The binder covered a mostly helical surface on a DUF4258 domain-containing protein from Alphaproteobacteria. Methionines and other nonpolar side chains lay across this patch, with charged and polar groups around them.

Target sequence: MAFSMTRHARERTTARNIPPMIVEMIVEYGDSRECGAGARSYVLTGNSMRAIRKVAGKEIAKVIEPYRTQKAYVIENAGRIITAAFAYTH

The starting binder was a 92-residue miniprotein: EEEVAERRAHRFLSKFFYRRFLRHLAQARSKREIRQYAEILVLALGLGEEEARKLSSKRSILRFLLRTFGNSRAFRRAIRSSRRARRLFRRV

In silico complex, binder last:
């Protein structure tokens, strides 16, 4: 469900223009995959957006959709949020 | 028609959103994080730039929420179900 975020982690994700509330939603609704050293990567998908729309409504889903299309991702290890950022496709 | 659309948007925000939003707003310590939550409200509700500028602090966001959603059953339930949320509004 929700992973822990320290004050410093909240400051880092906020500085990268991904608010902690959005980080939490990416982890809760996103698809995960292993990305090395025990860490997992989370990204929003179309299924994610359908679930968010159902639970939080269309207005909120529209606010969240840009994070999916701009490929925001969250890295987590052992229940701790390591980073969140927008991805580039390379 | 614009007024009707605004009323519908305000009434259809869900209990799950209110609960999550209030939890994160209560934990927010930085000006930048608070501004980001104001922007989420602006986008979700289609607020104009003038109204958006008034949402510059945690207190102003809370007052806006009370004015806009104070009669919403979902909003009142989200507040009542969380000690942290109830405390957040005691000074507003």
């Amino acid at each position: 469900m929700a992973f822990s975020m320290t004050r410093h982690a909240r400051e880092r994700t906020t500085a990268r223009n991904i608010p902690p509330m959005i980080v939490e939603m990416i982890v809760e609704y996103g698809d995960s995959r292993e990305c090395g050293a025990g860490a997992r990567s989370y990204v929003l998908t179309g299924n994610s957006m359908r679930a968010i729309r159902k639970v939080a409504g269309k207005e909120i889903a529209k606010v969240i959709e840009p994070y999916r299309t701009q490929k925001a991702y969250v890295i987590e290890n052992a229940g701790r949020i390591i980073t969140a950022a927008f991805a580039y496709t390379h | 028609e614009e007024e009707v659309a605004e009323r519908r948007a305000h009434r259809f925000l869900s209990k799950f959103f209110y609960r999550r939003f209030l939890r994160h707003l209560a934990q927010a310590r930085s000006k930048r994080e608070i501004r980001q939550y104001a922007e989420i409200l602006v986008l979700a509700l289609g607020l104009g730039e003038e109204e958006a500028r008034k949402l510059s602090s945690k207190r102003s966001i809370l007052r806006f929420l009370l004015r806009t959603f104070g009669n919403s059953r979902a909003f009142r339930r989200a507040i009542r179900s969380s000690r942290r949320a109830r405390r957040l509004f005691r000074r507003v």

Its second and third helices made most of the contacts. Each design below mutated the current lead, the best binder up to that point, and was compared with it. All structures and outcomes here were computed, and none was measured.

## Design 1: Arg32Tyr

With Arg32Tyr, the binder was expected to bind less tightly. Arg32, in the third helix, had rested against the target's Thr14 and Ala15. Tyrosine left them to touch and hydrogen-bond with the target's Asn17, apparently a poor trade. The starting binder remained the lead.

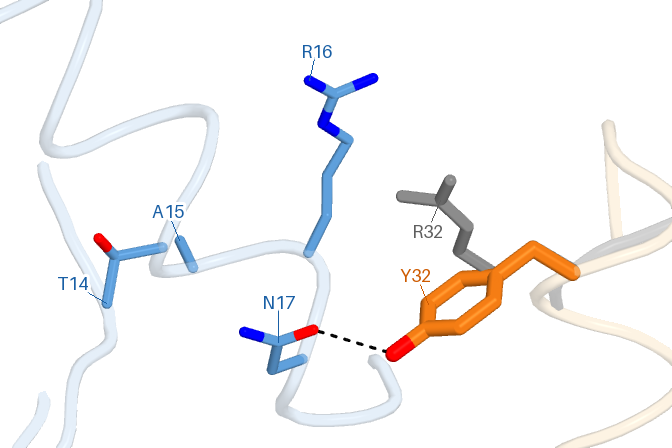
Arg32Tyr near the target's Thr14, Ala15, Arg16 and Asn17, with the old side chain gray, the new one orange and target residues blue. Here and below, any dashes link polar atoms that lie close in one sampled model; the discussion ignores those that don't recur across predictions.

## Design 2: Phe16Val

Phe16Val, in the second helix, strengthened predicted binding. Both side chains touched the target's Val55, while the binder's Arg32 gained hydrogen bonds to the target's Asn17 and Thr14 backbone. The smaller residue may have let the binder settle more comfortably. This became the current lead.

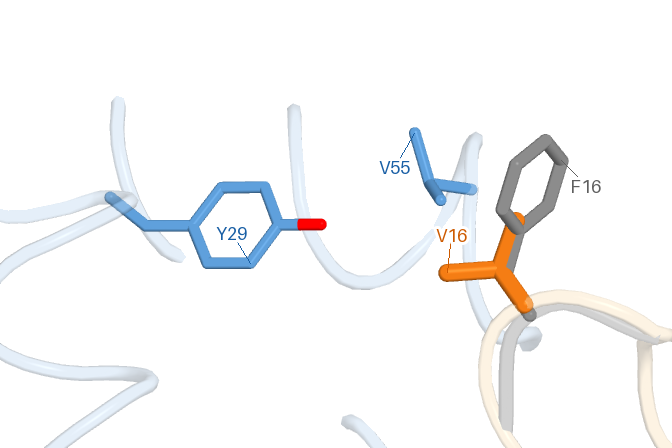
Phe16Val beside the target's Tyr29 and Val55.

## Design 3: Arg32Tyr with Val16

On this prediction, Arg32Tyr would make the new lead's binding weaker. Tyrosine still reached the target's Thr14 and Asn17, but gave up arginine's hydrogen bonds to the Thr14 and Ala15 backbone. The binder's Gln36 also lost hold of Thr14, suggesting that the rigid ring disturbed its neighborhood. The mutation was dropped.

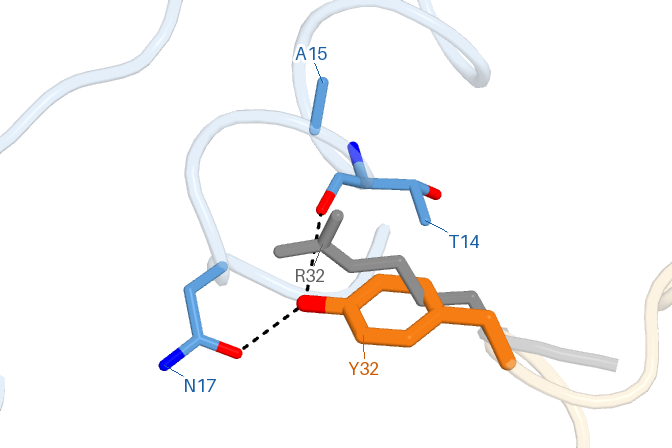
Arg32Tyr beside the target's Thr14, Ala15 and Asn17.

## Design 4: Arg20Ser

Per the model, Arg20Ser probably impaired recognition of the target severely. Arg20, in the second helix, had lain across the target's Met21 and Met25 and formed salt bridges with Glu24 and Glu28. Serine offered only a hydrogen bond to Glu24 and was likely too short to cover the methionines. Arg20 stayed.

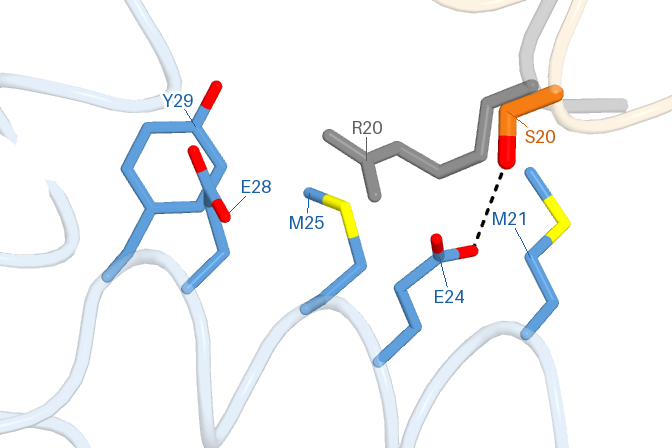
Arg20Ser with the target's Met21, Glu24, Met25, Glu28 and Tyr29.

## Design 5: Glu33Tyr

Glu33Tyr was predicted to be highly unfavorable for binding and was discarded. Glu33, in the third helix, had formed a salt bridge with the target's Arg10 and touched Pro20. Tyrosine reached further, meeting the target's Thr13, Thr14, Pro19 and Pro20 and hydrogen-bonding to the Arg10 and Thr14 backbone. That broader contact apparently could not replace the charge pair.

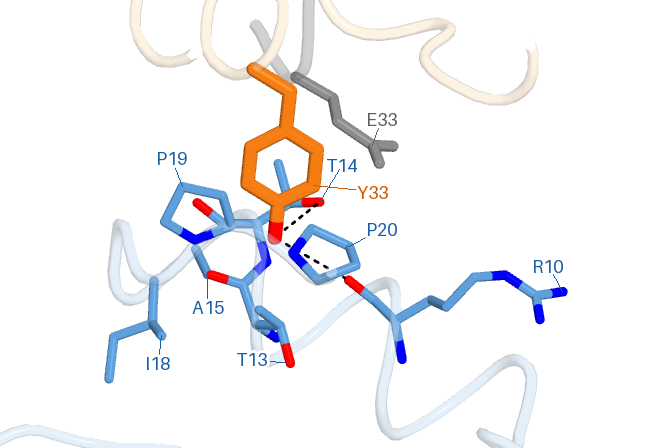
Glu33Tyr among the target's Arg10, Thr13, Thr14, Ala15, Ile18, Pro19 and Pro20.

## Design 6: Glu33Gln

With Glu33Gln, the binder was expected to bind far less tightly. Glutamine is nearly glutamate's shape but carries no charge, and it left the target's Arg10 and Pro20 for a hydrogen bond with Thr14. So large an effect from so small a change pointed to the negative charge itself. Glu33 stayed.

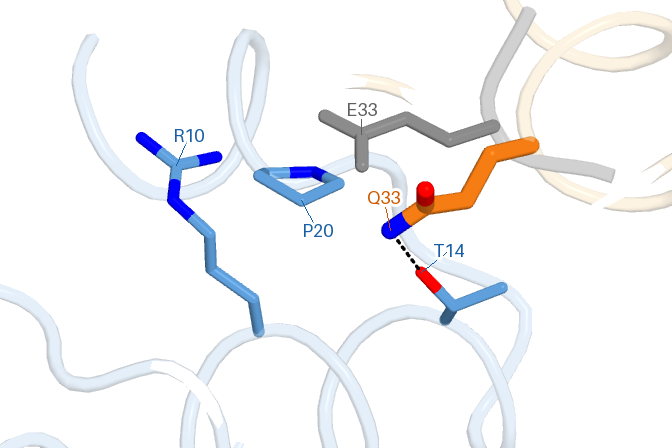
Glu33Gln near the target's Arg10, Thr14 and Pro20.

## Design 7: Lys15Pro, Glu49Pro and Arg90Ala

Together, Lys15Pro, Glu49Pro and Arg90Ala weakened predicted binding. None of these positions, in the second, fourth and seventh helices, touched the target steadily before or after. However, the binder's Ser14 lost the target's Val55 and Ala56, and its Val16 lost Val55. Proline restricts the backbone and may have shifted this stretch, though no single mutation could be blamed. All were dropped.

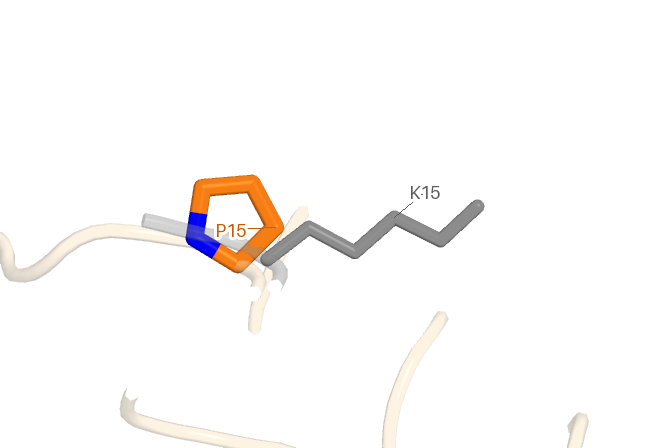
Lys15Pro, with no target residue close enough to draw.

## Design 8: Tyr37Phe

On this prediction, Tyr37Phe would make binding much weaker. Tyr37, in the third helix, had nestled against the target's Pro19 and Met21 and hydrogen-bonded to the Met21 backbone. Phenylalanine lacks only the hydroxyl, yet the variant could not be placed reliably on the target. That hydrogen bond may have fixed the binder's position, and the lead kept it.

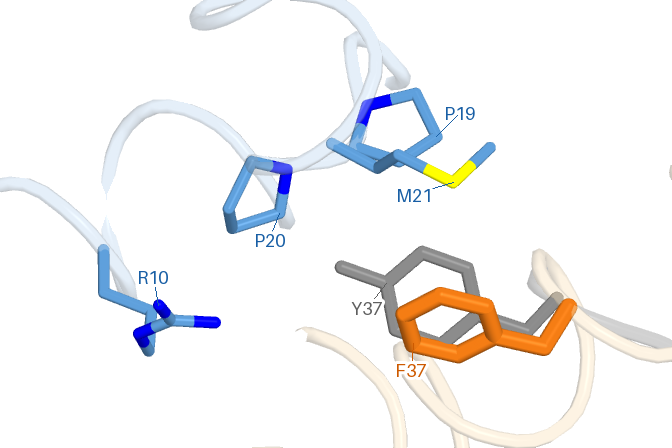
Tyr37Phe laid onto the earlier design's pose, near the target's Arg10, Pro19, Pro20 and Met21.

## Design 9: Arg23Tyr, His24Arg and Arg32Lys

Per the model, combining Arg23Tyr, His24Arg and Arg32Lys probably impaired recognition severely. In the lead's second helix, Arg23 formed a salt bridge with the target's Glu24, while His24 hydrogen-bonded to that glutamate and touched Pro20 and Met21. Arg32 held the target's Thr14, Ala15 and Asn17. The variant had no dependable binding arrangement, leaving the new contacts and each mutation's share unknown. The set was discarded.

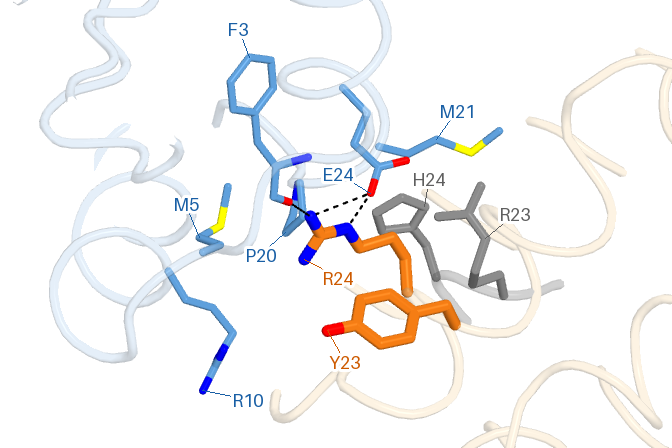
His24Arg and Arg23Tyr with the target's Phe3, Met5, Arg10, Pro20, Met21 and Glu24.

## Design 10: Val16Ile

Val16Ile was predicted to be unfavorable for binding. Isoleucine touched the target's Val55 just as valine had, though the binder's Arg32 lost its hydrogen bond to the target's Thr14 backbone. The local contacts explained little, but with phenylalanine also trailing valine, space here may have been tight. Val16 stayed.

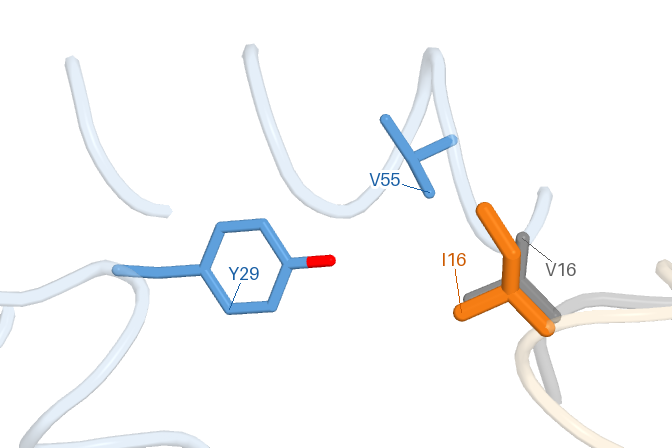
Val16Ile beside the target's Tyr29 and Val55.

## Design 11: Arg23Leu

With Arg23Leu, the binder was expected to bind far less tightly. The salt bridge to the target's Glu24 disappeared, and leucine found no lasting contact in its place. Arginine's reach and positive charge both seemed suited to this acidic partner, and the lead was unchanged.

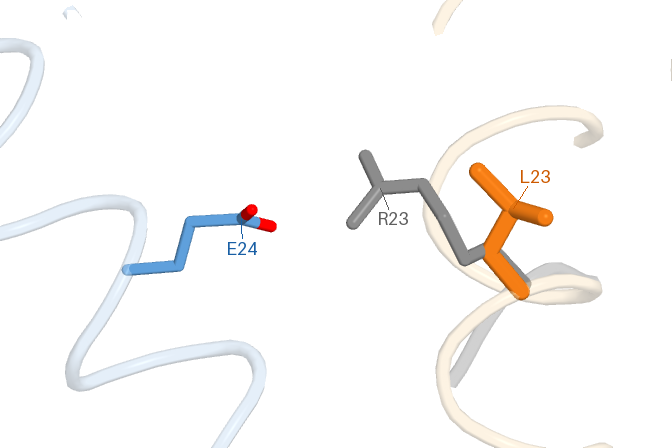
Arg23Leu opposite the target's Glu24.

## Design 12: Gly48Ser

Gly48Ser, in a binder loop, left predicted binding about as it was. Neither residue made steady contact with the target, so the small added side chain presumably had little to gain or disturb. It was not carried forward.

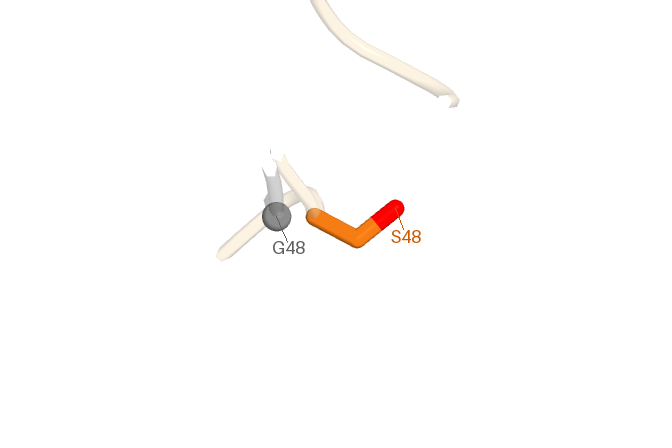
Gly48Ser, with no target residue near enough to show.

## Design 13: Glu33Gly

On this prediction, Glu33Gly would make binding much weaker. Glycine lost the contacts with the target's Arg10 and Pro20, and a new hydrogen bond from the binder's His24 to Arg10 did not compensate. Glycine can also loosen a helix, but the loss it shared with tyrosine and glutamine was the salt bridge, making that the likeliest cause. Glu33 stayed.

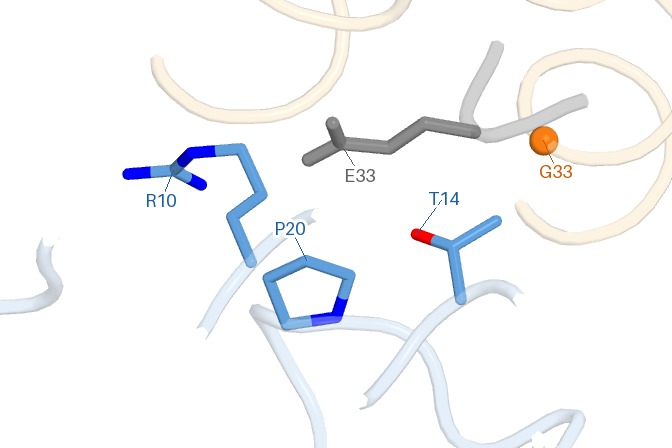
Glu33Gly near the target's Arg10, Thr14 and Pro20.

## Design 14: Arg32Glu

Per the model, Arg32Glu probably left recognition intact. Glutamate kept contact with the target's Thr14 but shed arginine's hydrogen bonds to Thr14, Ala15 and Asn17. Evidently neither those bonds nor the positive charge was essential, so their loss alone could not explain tyrosine's earlier results. The lead kept Arg32.

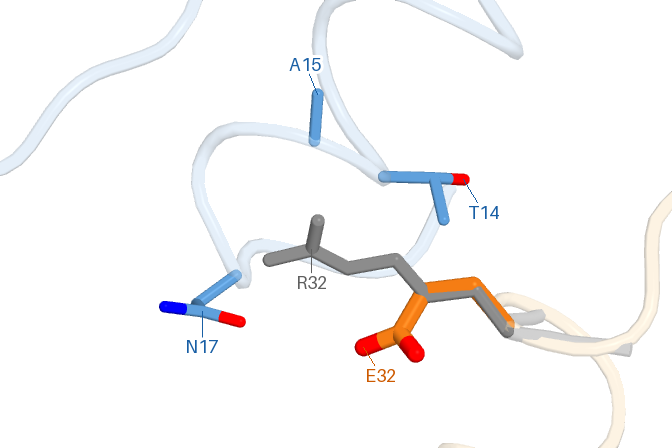
Arg32Glu beside the target's Thr14, Ala15 and Asn17.

## Design 15: Phe12Arg, Arg20Leu and Leu43Lys

The combination of Phe12Arg, Arg20Leu and Leu43Lys was predicted to be favorable for binding. Leu20 gave up arginine's salt bridges but lay against the target's Met21, Glu24 and Met25. Set beside the serine result, this suggested that covering the methionines mattered more than charge.

In the third helix, Leu43 had only grazed the target's Val63, whereas Lys43 rested against it and made a hydrogen bond with Lys62 involving the backbone. Arg12, in a loop, brushed the target's Glu59, where phenylalanine had made no steady contact. The credit could not be divided, and all three mutations entered the current lead.

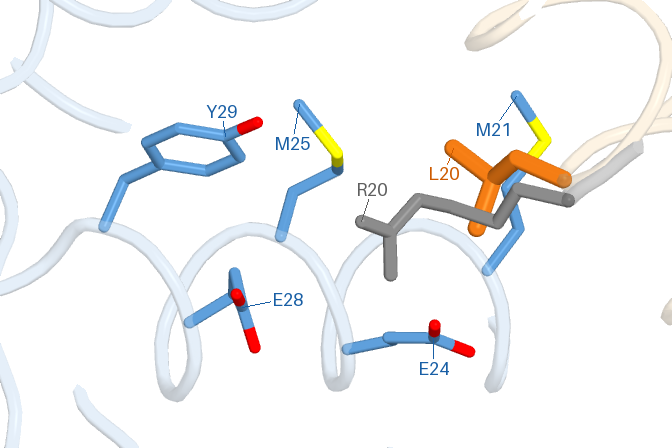
Arg20Leu with the target's Met21, Glu24, Met25, Glu28 and Tyr29.

## Design 16: Arg32Leu

With Arg32Leu, the binder was expected to bind about as tightly. Leucine kept touching the target's Thr14 but lost Ala15, including the hydrogen bond to its backbone. Like glutamate, it suggested that this position tolerated varied chemistry, perhaps provided there was no bulky ring. It was not adopted.

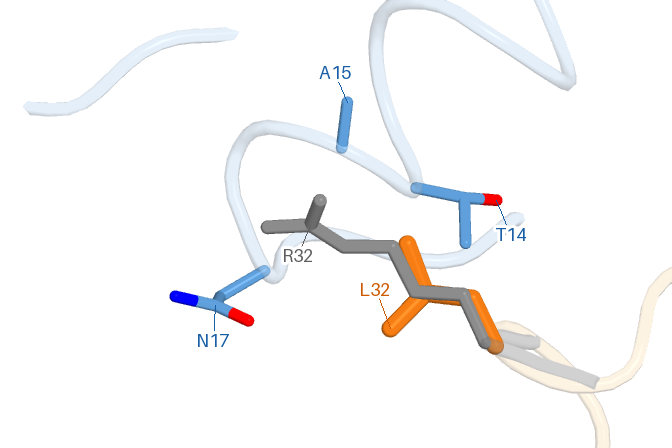
Arg32Leu near the target's Thr14, Ala15 and Asn17.

## Design 17: Arg29Glu

Arg29Glu, in the loop between the second and third helices, left predicted binding essentially unchanged. Arg29 had sat near the target's like-charged Arg7 in the starting binder, but had no steady contact in the current lead. Glutamate formed none either, which may be why reversing the charge gained nothing. Arg29 stayed.

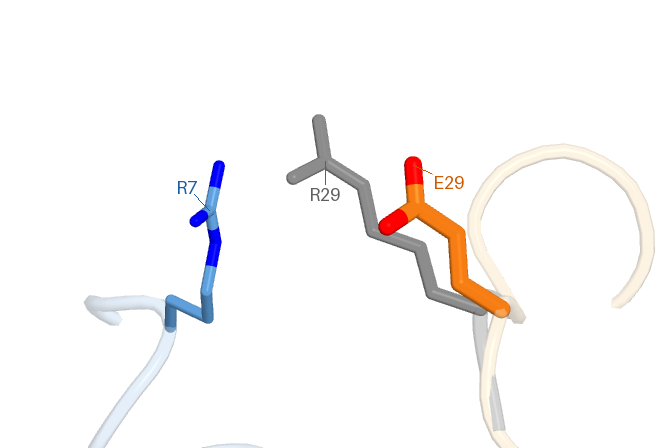
Arg29Glu and the target's Arg7.

## Design 18: Leu20His, Arg29Tyr and Gln36Asn

On this prediction, Leu20His, Arg29Tyr and Gln36Asn together would make binding much weaker. His20 kept leucine's contacts and added a hydrogen bond to the target's Glu24, while Tyr29 reached the target's Arg7. In the third helix, the shorter Asn36 still touched the target's Pro19 but lost glutamine's hydrogen bonds to Asn17 and the Thr14 backbone.

The binder's Glu33 also lost its salt bridge to the target's Arg10. These losses plausibly outweighed the gains, though the responsible mutation was not isolated. The set was dropped.

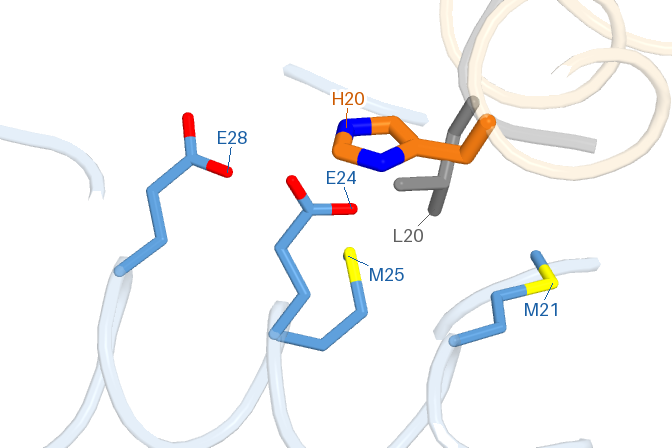
Leu20His with the target's Met21, Glu24, Met25 and Glu28.

## What this target wants from a binder

The best binder was design 15, carrying Phe12Arg, Phe16Val, Arg20Leu and Leu43Lys. It was predicted to bind far better than the starting binder, with a confidently modelled interface.

Final sequence: EEEVAERRAHRRLSKVFYRLFLRHLAQARSKREIRQYAEILVKALGLGEEEARKLSSKRSILRFLLRTFGNSRAFRRAIRSSRRARRLFRRV

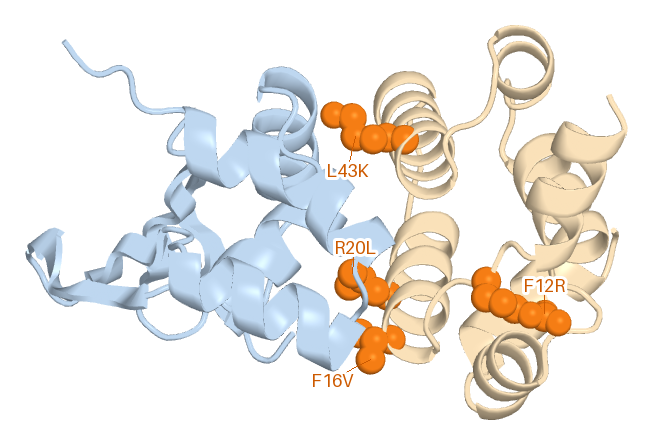
The final complex, with the target pale blue, the binder pale orange and side chains that differ from the start as orange spheres.

The predictions favored a nonpolar center held in place by specific polar contacts. The binder's Phe17, Leu20, Phe21, His24, Tyr37 and Ile40 gathered around the target's Met21. The clearest polar needs were a negative charge at binder position 33 for the target's Arg10, a positive charge at 23 for its Glu24, and a tyrosine hydroxyl at 37 for its Met21 backbone.

They also favored compact valine at binder position 16, against the target's Val55 and Ala56, and a side chain at 20 large enough to cover Met21 and Met25. Arg12 and Lys43 had support only in combination with Leu20, and the case for keeping His24 and Gln36 likewise rested on grouped mutations. Binder positions 29, 32 and 48 tolerated the occasional substitution without gaining from it.

The changes to avoid, on these predictions, were removing the charge at binder position 23 or 33, losing the hydroxyl at 37, shrinking 20 to serine, enlarging 16, and placing tyrosine at 32. Prolines in the binder's helices also deserved caution, even at positions that did not touch the target.